Fitting a Minibinder to Ribosomal Protein S18-Alanine N-Acetyltransferase

A tryptophan on a glycine-rich loop marks this site on ribosomal protein S18-alanine N-acetyltransferase from Alphaproteobacteria. Nearby helices and strands supply methionines, glutamates, arginines and tyrosines.

Target sequence: MASRQSPWDVHALGPVDIREGDLTDLSAVMEVMECAFPKTYGEGWNYHQCRSMLSMPSAKLLIATRQDNICGFVISRQAADEEELLMIAVSPNSQGHGIGYLLLEHMLKAARTAQVAFVFLEMRADNPAEKLYAKFGFHQIGLRKAYYTGPDMEKFDAVTYKAVLTI

Starting binder, an 80-residue miniprotein: MNVFIRYYLNLITDPEDGKQYYFLYTRVFSKEGIEQFFANAEDVEELKESFKELLDQFEDEEVKEELRRKFRRGLRALQQ

Here is the predicted structure of the unmutated complex.
Amino acid sequence: MASRQSPWDVHALGPVDIREGDLTDLSAVMEVMECAFPKTYGEGWNYHQCRSMLSMPSAKLLIATRQDNICGFVISRQAADEEELLMIAVSPNSQGHGIGYLLLEHMLKAARTAQVAFVFLEMRADNPAEKLYAKFGFHQIGLRKAYYTGPDMEKFDAVTYKAVLTI
Amino acid sequence: MNVFIRYYLNLITDPEDGKQYYFLYTRVFSKEGIEQFFANAEDVEELKESFKELLDQFEDEEVKEELRRKFRRGLRALQQ
């Protein structure tokens, strides 16, 4: 097993704890969701959407807290030997301190303990979060064909990334 | 025009009252970004109405046909 060290001191602003969450954490998750995803991008979930996502039987939630205040979360879906990362977010005022790295590290460790073999995610090719995922061995495995919007040949690819946990 | 579609259809039990509902989540990747569609339905009839509303958001018949295939497959899986 390759040991991956955080490149940040994630505790520089105080101790950060990662724990499993559930629907009782919905309000705390929404605090991060609303500040991390401006409405103009359409990527965030409203309260009822998040509640339904977290109510799925296969849903998993991890919460990052500092001094009992939520600062980040990750939501995933686990089925059989696969897991799909659905959303990861860190409060803007806590970004740049490695909390996303810590959340992903904990998610992958939990996935290994649950004997998950493969973790997947899908995003646009130009998503800046790619740098974070690359640090954990996520590799592009699929590219959906871009569609063309006329003579300017603009292309927007959906990419699938995979991390292999078993070895 | 190629569009990538992520699609989930689940039967969920509300933890507060124990009632079951269908939850449909669709994420469509396009040149404009990522678009999401959410629907809750108390029964299959309402679910079919919500799915029709999802279809009506698209003009591309290829996208609509792919969504129809996913809906039929997902509904069969939930009814077993």

Every structure and effect described here is computed, with nothing measured in a laboratory. Each design modifies the baseline, the best binder found up to that point.

(1) E16D/T26A/K31R alters two loops and the second strand of the starting binder, which has no reliable placement and hence no assignable contacts. In the prediction, these changes favor complex formation, and they become the baseline. D16 forms a salt bridge with target R51, R31 grazes target A146 and Y147, and A26 makes no lasting contact. The salt bridge may help position the binder, although no change is tested alone.

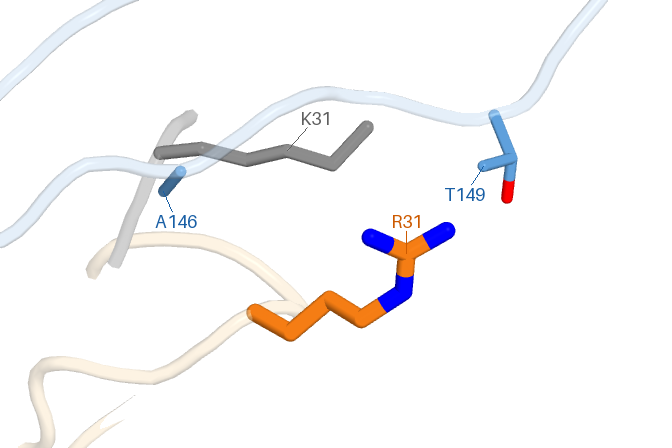
K31R near target A146 and T149, with the old binder overlaid on the new pose; the old side chain is gray, the new one orange and target residues blue. These views use one predicted model apiece and draw its polar contacts as dashes; the text counts only contacts that most of the models share.

(2) Y8F/R27K/F38Q changes all three binder strands. Y8 rests against target M56, R77 and L86 and hydrogen-bonds to E84, F38 lies against target W45, Q49 and M53, and R27 has no stable partner. The predicted association is far weaker, so the baseline stands. No credible complex emerges. Losing the hydroxyl at 8, the ring at 38, or both could be responsible.

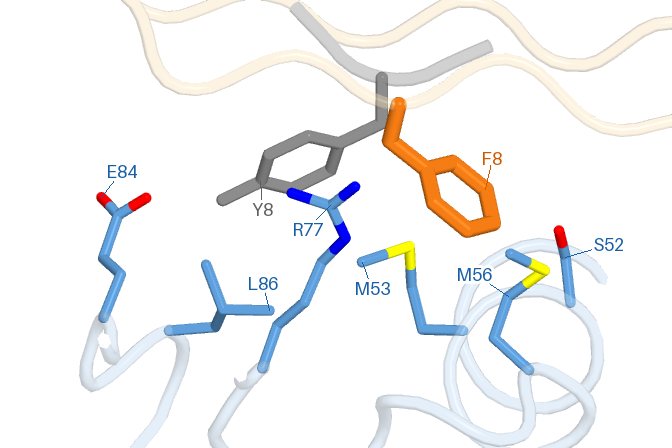
Y8F with target S52, M53, M56, R77, E84 and L86.

(3) D16S/F29I/F38Y replaces the aspartate paired with target R51, the ring against target E122 and A158, and the ring beside target W45. These changes are expected to make the binder much less potent and are discarded. The model cannot place it reliably. Serine lacks the charge, isoleucine lacks a flat face, and tyrosine adds a hydroxyl that may fit poorly, but their effects cannot be separated.

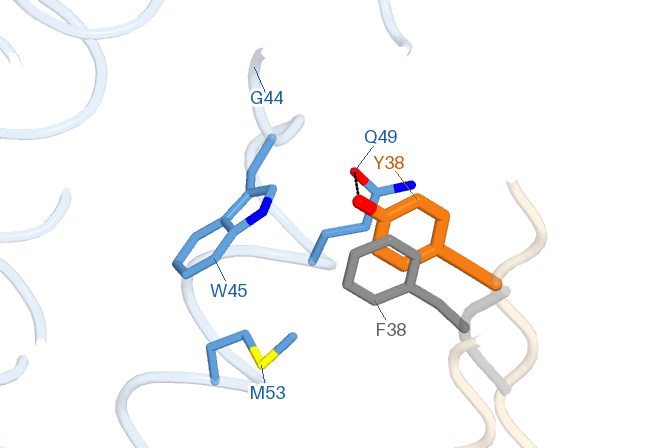
F38Y with target G44, W45, Q49 and M53.

(4) N10V replaces a first-strand asparagine that leans on target M56. Predicted binding strength is far higher, and this design becomes the baseline. V10 touches both M56 and P57 of the target, while binder Y21 loses a hydrogen bond to target S52. The gain belongs to this one change. Methionine and proline side chains offer an amide little compensation for shedding water, so nonpolar valine probably suits them better, and its branched shape also favors a strand.

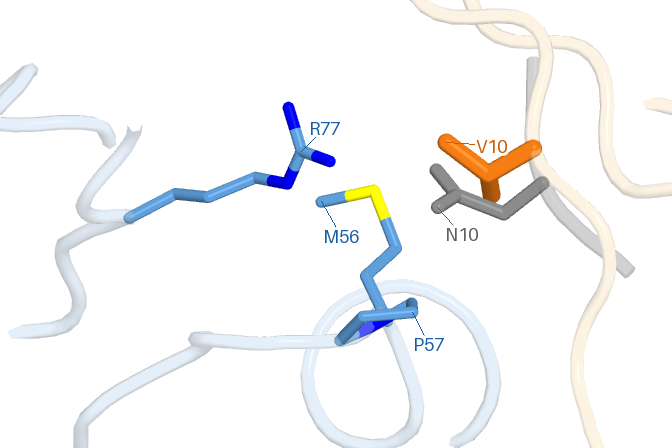
N10V with target M56, P57 and R77.

(5) F4M/R6K/I34F changes F4, which lies against target E122 and R144; R6, which forms salt bridges with target E84 and E122; and I34, which contacts target R124 and Y148. Computed affinity goes down, and the baseline is kept. M4 touches R144 and A158, K6 meets E84 without either salt bridge, and F34 only brushes target G42. Lysine keeps the charge but apparently not arginine's pairing geometry, though any of these changes could contribute.

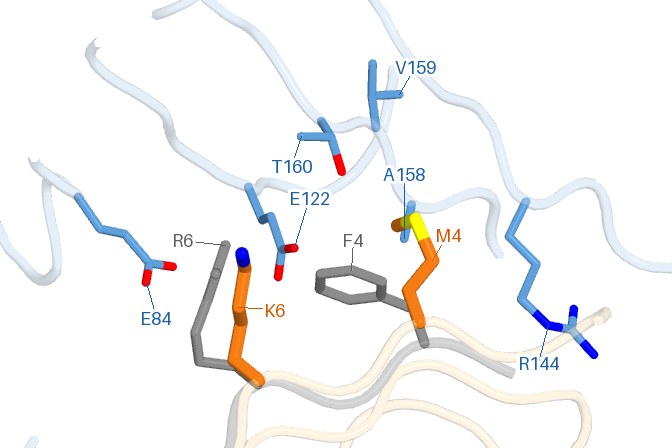
R6K and F4M with target E84, E122, R144, A158, V159 and T160.

(6) D16Q/F38V removes the charge facing target R51 and the ring against target W45, Q49 and M53. The pair is predicted to disfavor complex formation strongly and is set aside. No dependable arrangement is found. Glutamine cannot form the salt bridge, and valine, though nonpolar, is probably too short to cover the same surface.

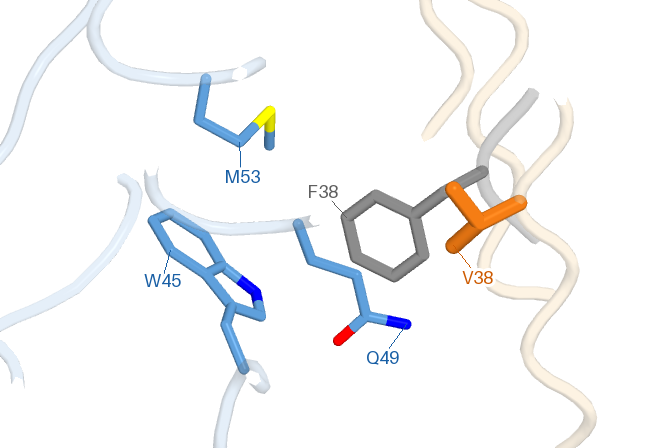
F38V with target W45, Q49 and M53.

(7) V10F/P15Y/I34W puts aromatic rings in place of V10, beside target M56 and P57; P15, against target L23; and I34, beside target R124 and Y148. The modelled association is much weaker, and the baseline stays. The binder's position becomes uncertain. Crowding is a plausible cause, as is losing the proline's restraint on its loop.

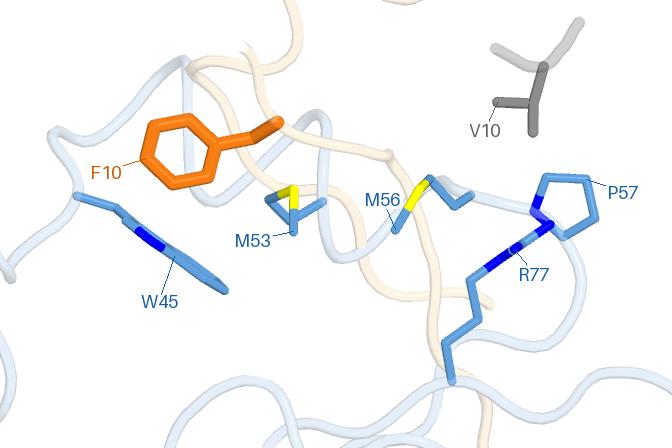
V10F, overlaid on the earlier design's pose, with target W45, M53, M56, P57 and R77.

(8) Y21K/F38A replaces a second-strand tyrosine that skims target R51, S52 and S55, along with the phenylalanine beside target W45. The prediction is a far less potent binder, which is not kept. No convincing docking remains. Alanine would leave the tryptophan's patch uncovered, and lysine may be repelled by R51. Every replacement of F38 so far accompanies a large decline, which implicates the ring, although each comes with other changes.

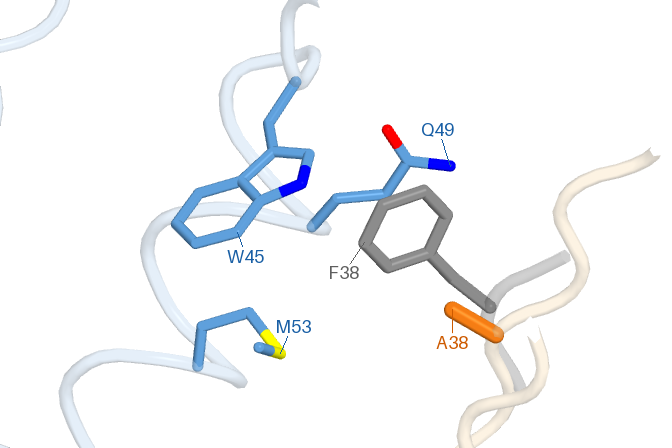
F38A with target W45, Q49 and M53.

(9) R6T shortens the first-strand side chain that bridges target E84 and E122. Predicted binding strength is about level with the baseline, which is retained. The binder shifts, T6 hydrogen-bonds to both glutamates, and binder R27 gains a salt bridge with E84. This rearrangement seems to compensate, suggesting that the acidic patch can be satisfied in more than one way.

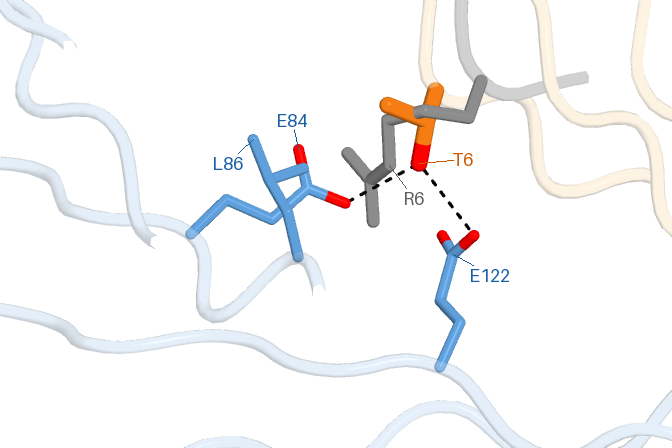
R6T with target E84, L86 and E122.

(10) F4L/I34F exchanges the ring against target E122 and R144 and the branched side chain against target R124 and Y148. Computed affinity roughly holds steady, and neither change is adopted. L4 keeps the same partners, while F34 lies against Y148 and makes a backbone-to-backbone hydrogen bond with target Y147. Both positions appear to allow some variety. F34 sits differently in design 5, so its contacts seem to depend on the accompanying changes.

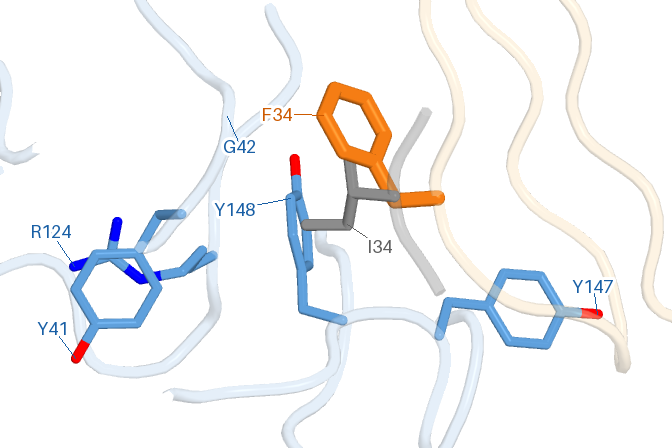
I34F with target Y41, G42, R124, Y147 and Y148.

(11) R27K/I34M changes R27, now lightly touching target E122, and I34, against target R124 and Y148. The pair is predicted to favor complex formation and becomes the baseline. K27 grazes Y148, while M34 rests on it and hydrogen-bonds, backbone to backbone, with target Y147. Binder R6 also reaches target L86, and binder F29 reaches Y147. Flexible methionine may help this region settle, but neither change is isolated, and the same backbone bond brings no clear gain in design 10.

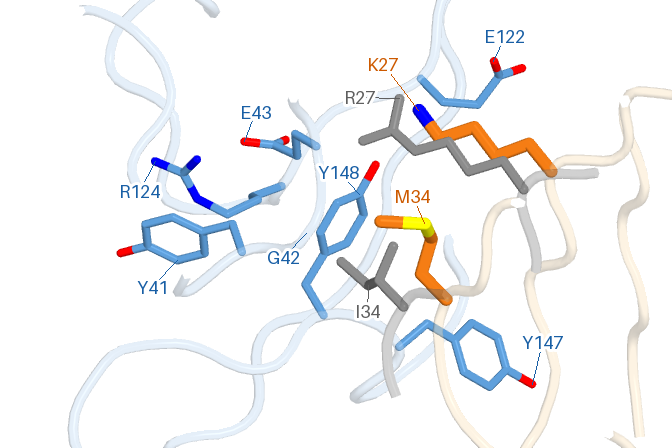
I34M and R27K with target Y41, G42, E43, E122, R124, Y147 and Y148.

(12) N2T/F4G alters N2, which has a backbone hydrogen bond with target Y147, and F4, against target E122 and R144. The modelled association is weaker, so the baseline holds. T2 keeps the bond, but G4 scarcely reaches R144, and binder Q36 loses its hydrogen bond to the backbone of target E43. Glycine is the likelier cause, since it removes packing surface and can loosen a strand.

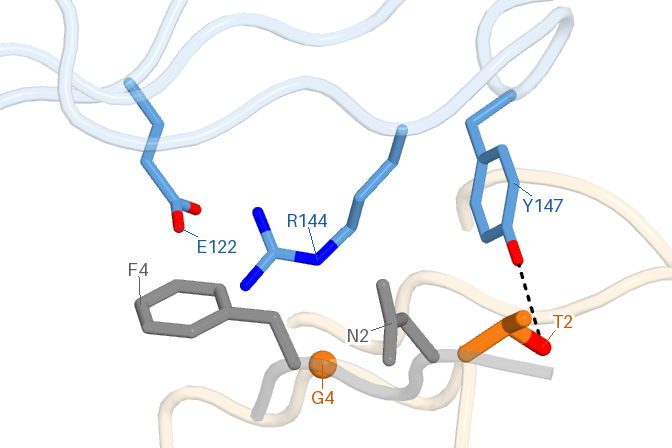
F4G and N2T with target E122, R144 and Y147.

(13) R6H replaces the arginine that now lies against target E84 and L86 and pairs with E84 and E122. This change alone is expected to make the binder far less potent, and it is dropped. H6 holds no persistent contact. Histidine is shorter and mostly uncharged, and its rigid ring may be unable to hydrogen-bond as threonine does. The baseline also now lacks R27, which pairs with E84 in design 9, so that compensation may be unavailable.

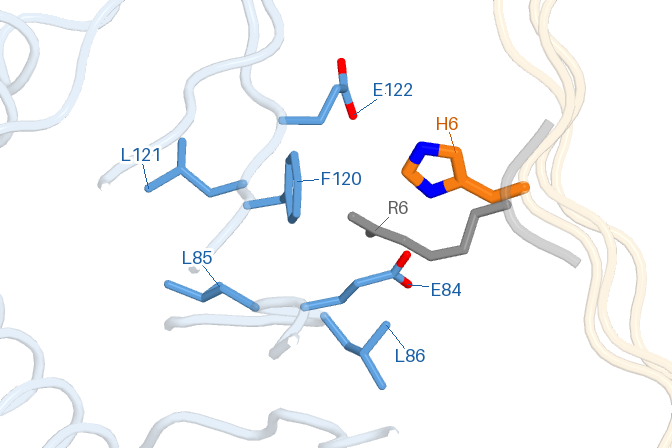
R6H with target E84, L85, L86, F120, L121 and E122.

(14) D14Q/F23N changes first-strand D14, salt-bridged to target R51, and second-strand F23, against target S52, M53 and M56. Predicted binding strength is far lower, leaving the baseline in place. The complex has no well-defined geometry. One change removes a charge pair and the other sets a small amide against methionines, and either might explain the decline.

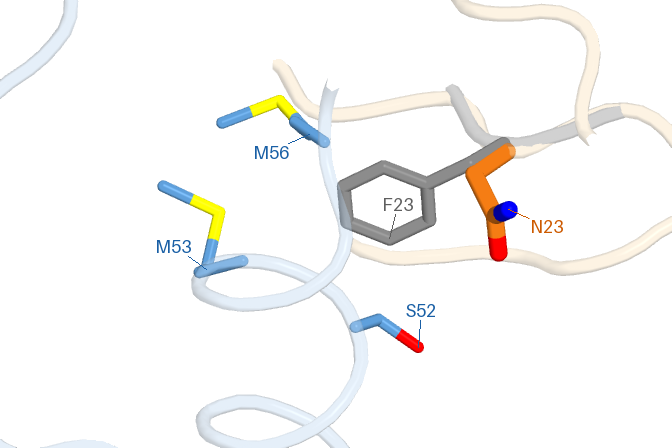
F23N, overlaid on the earlier design's pose, with target S52, M53 and M56.

(15) F4L/K52Q/F58Q changes the ring beside target E122 and R144, plus a first-helix lysine and a loop phenylalanine that have no regular target partners. Computed affinity goes down, and the changes are not kept. L4 retains its partners, and neither glutamine engages the target. However, binder N2 and Q36 lose hydrogen bonds to target Y147 and E43, and binder F29 leaves target R144. Since F4L is tolerated in design 10, the glutamines may act indirectly through the binder's fold, though the baseline differs.

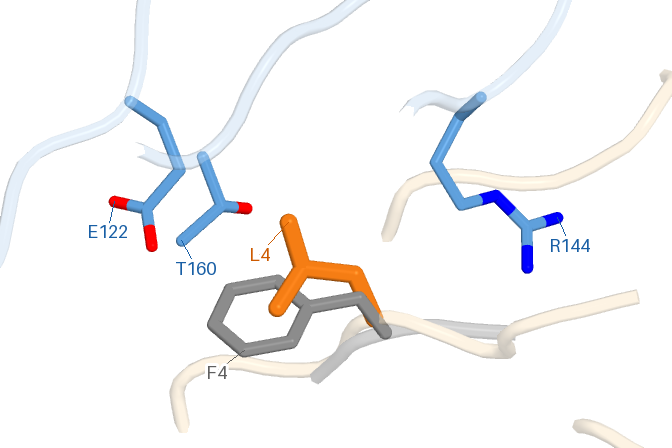
F4L with target E122, R144 and T160.

(16) V3A/F51L/G74S changes a loop residue and one in each binder helix, none in sustained contact with the target. Predicted complex formation is essentially unaffected, and the baseline stays. A3 gains a backbone hydrogen bond with target R144 and binder P15 touches target R51, while binder F4 and F29 lose contact with R144. L51 and S74 remain off the interface. The gains and losses may cancel.

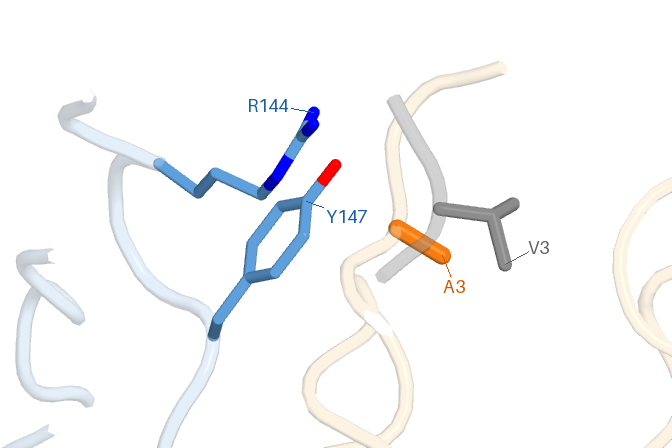
V3A with target R144 and Y147.

Design 11 is the best overall, carrying N10V/E16D/T26A/R27K/K31R/I34M. It is predicted to bind far better than the starting binder, with a confidently modelled interface.

Final sequence: MNVFIRYYLVLITDPDDGKQYYFLYAKVFSREGMEQFFANAEDVEELKESFKELLDQFEDEEVKEELRRKFRRGLRALQQ

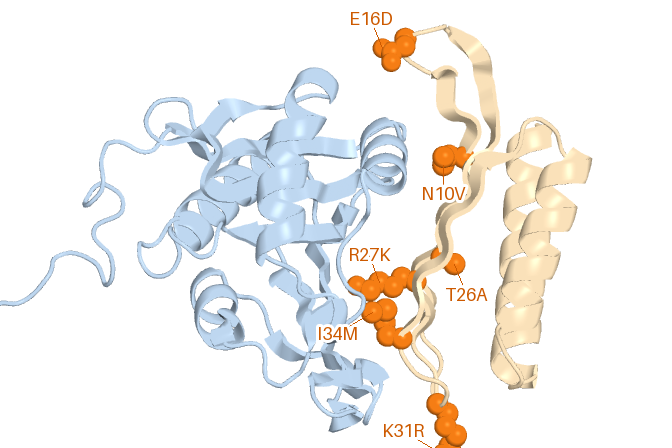
The final complex, with the target pale blue, the binder pale orange and side chains that differ from the start as orange spheres.

The predictions favor a binder whose strands cover the target's methionine-rich surface with well-fitted nonpolar groups. The clearest preference is valine over asparagine at binder position 10, against target M56 and P57. Binder Y8, I12, F23 and Y25 share the surface around target M53 and M56, while F38 covers target W45. Designs replacing F23 or F38 all fare badly, though always alongside other changes.

Around this center, the predictions favor complementary polar groups: binder D14 and D16 facing target R51, the Y8 hydroxyl on target E84, and R6 between target E84 and E122. Threonine can substitute at 6 in a shifted pose with R27 present. Binder Q36 hydrogen-bonds to the target's tryptophan loop, F29 and M34 meet target Y147 and Y148, and position 4 appears to suit phenylalanine or leucine against target R144.

The modelled results argue against histidine at 6 and, less conclusively, against glycine at 4, neutralizing the aspartates, or adding several bulky rings at once. Residues away from the target also deserve care, since changing them may disturb contacts elsewhere.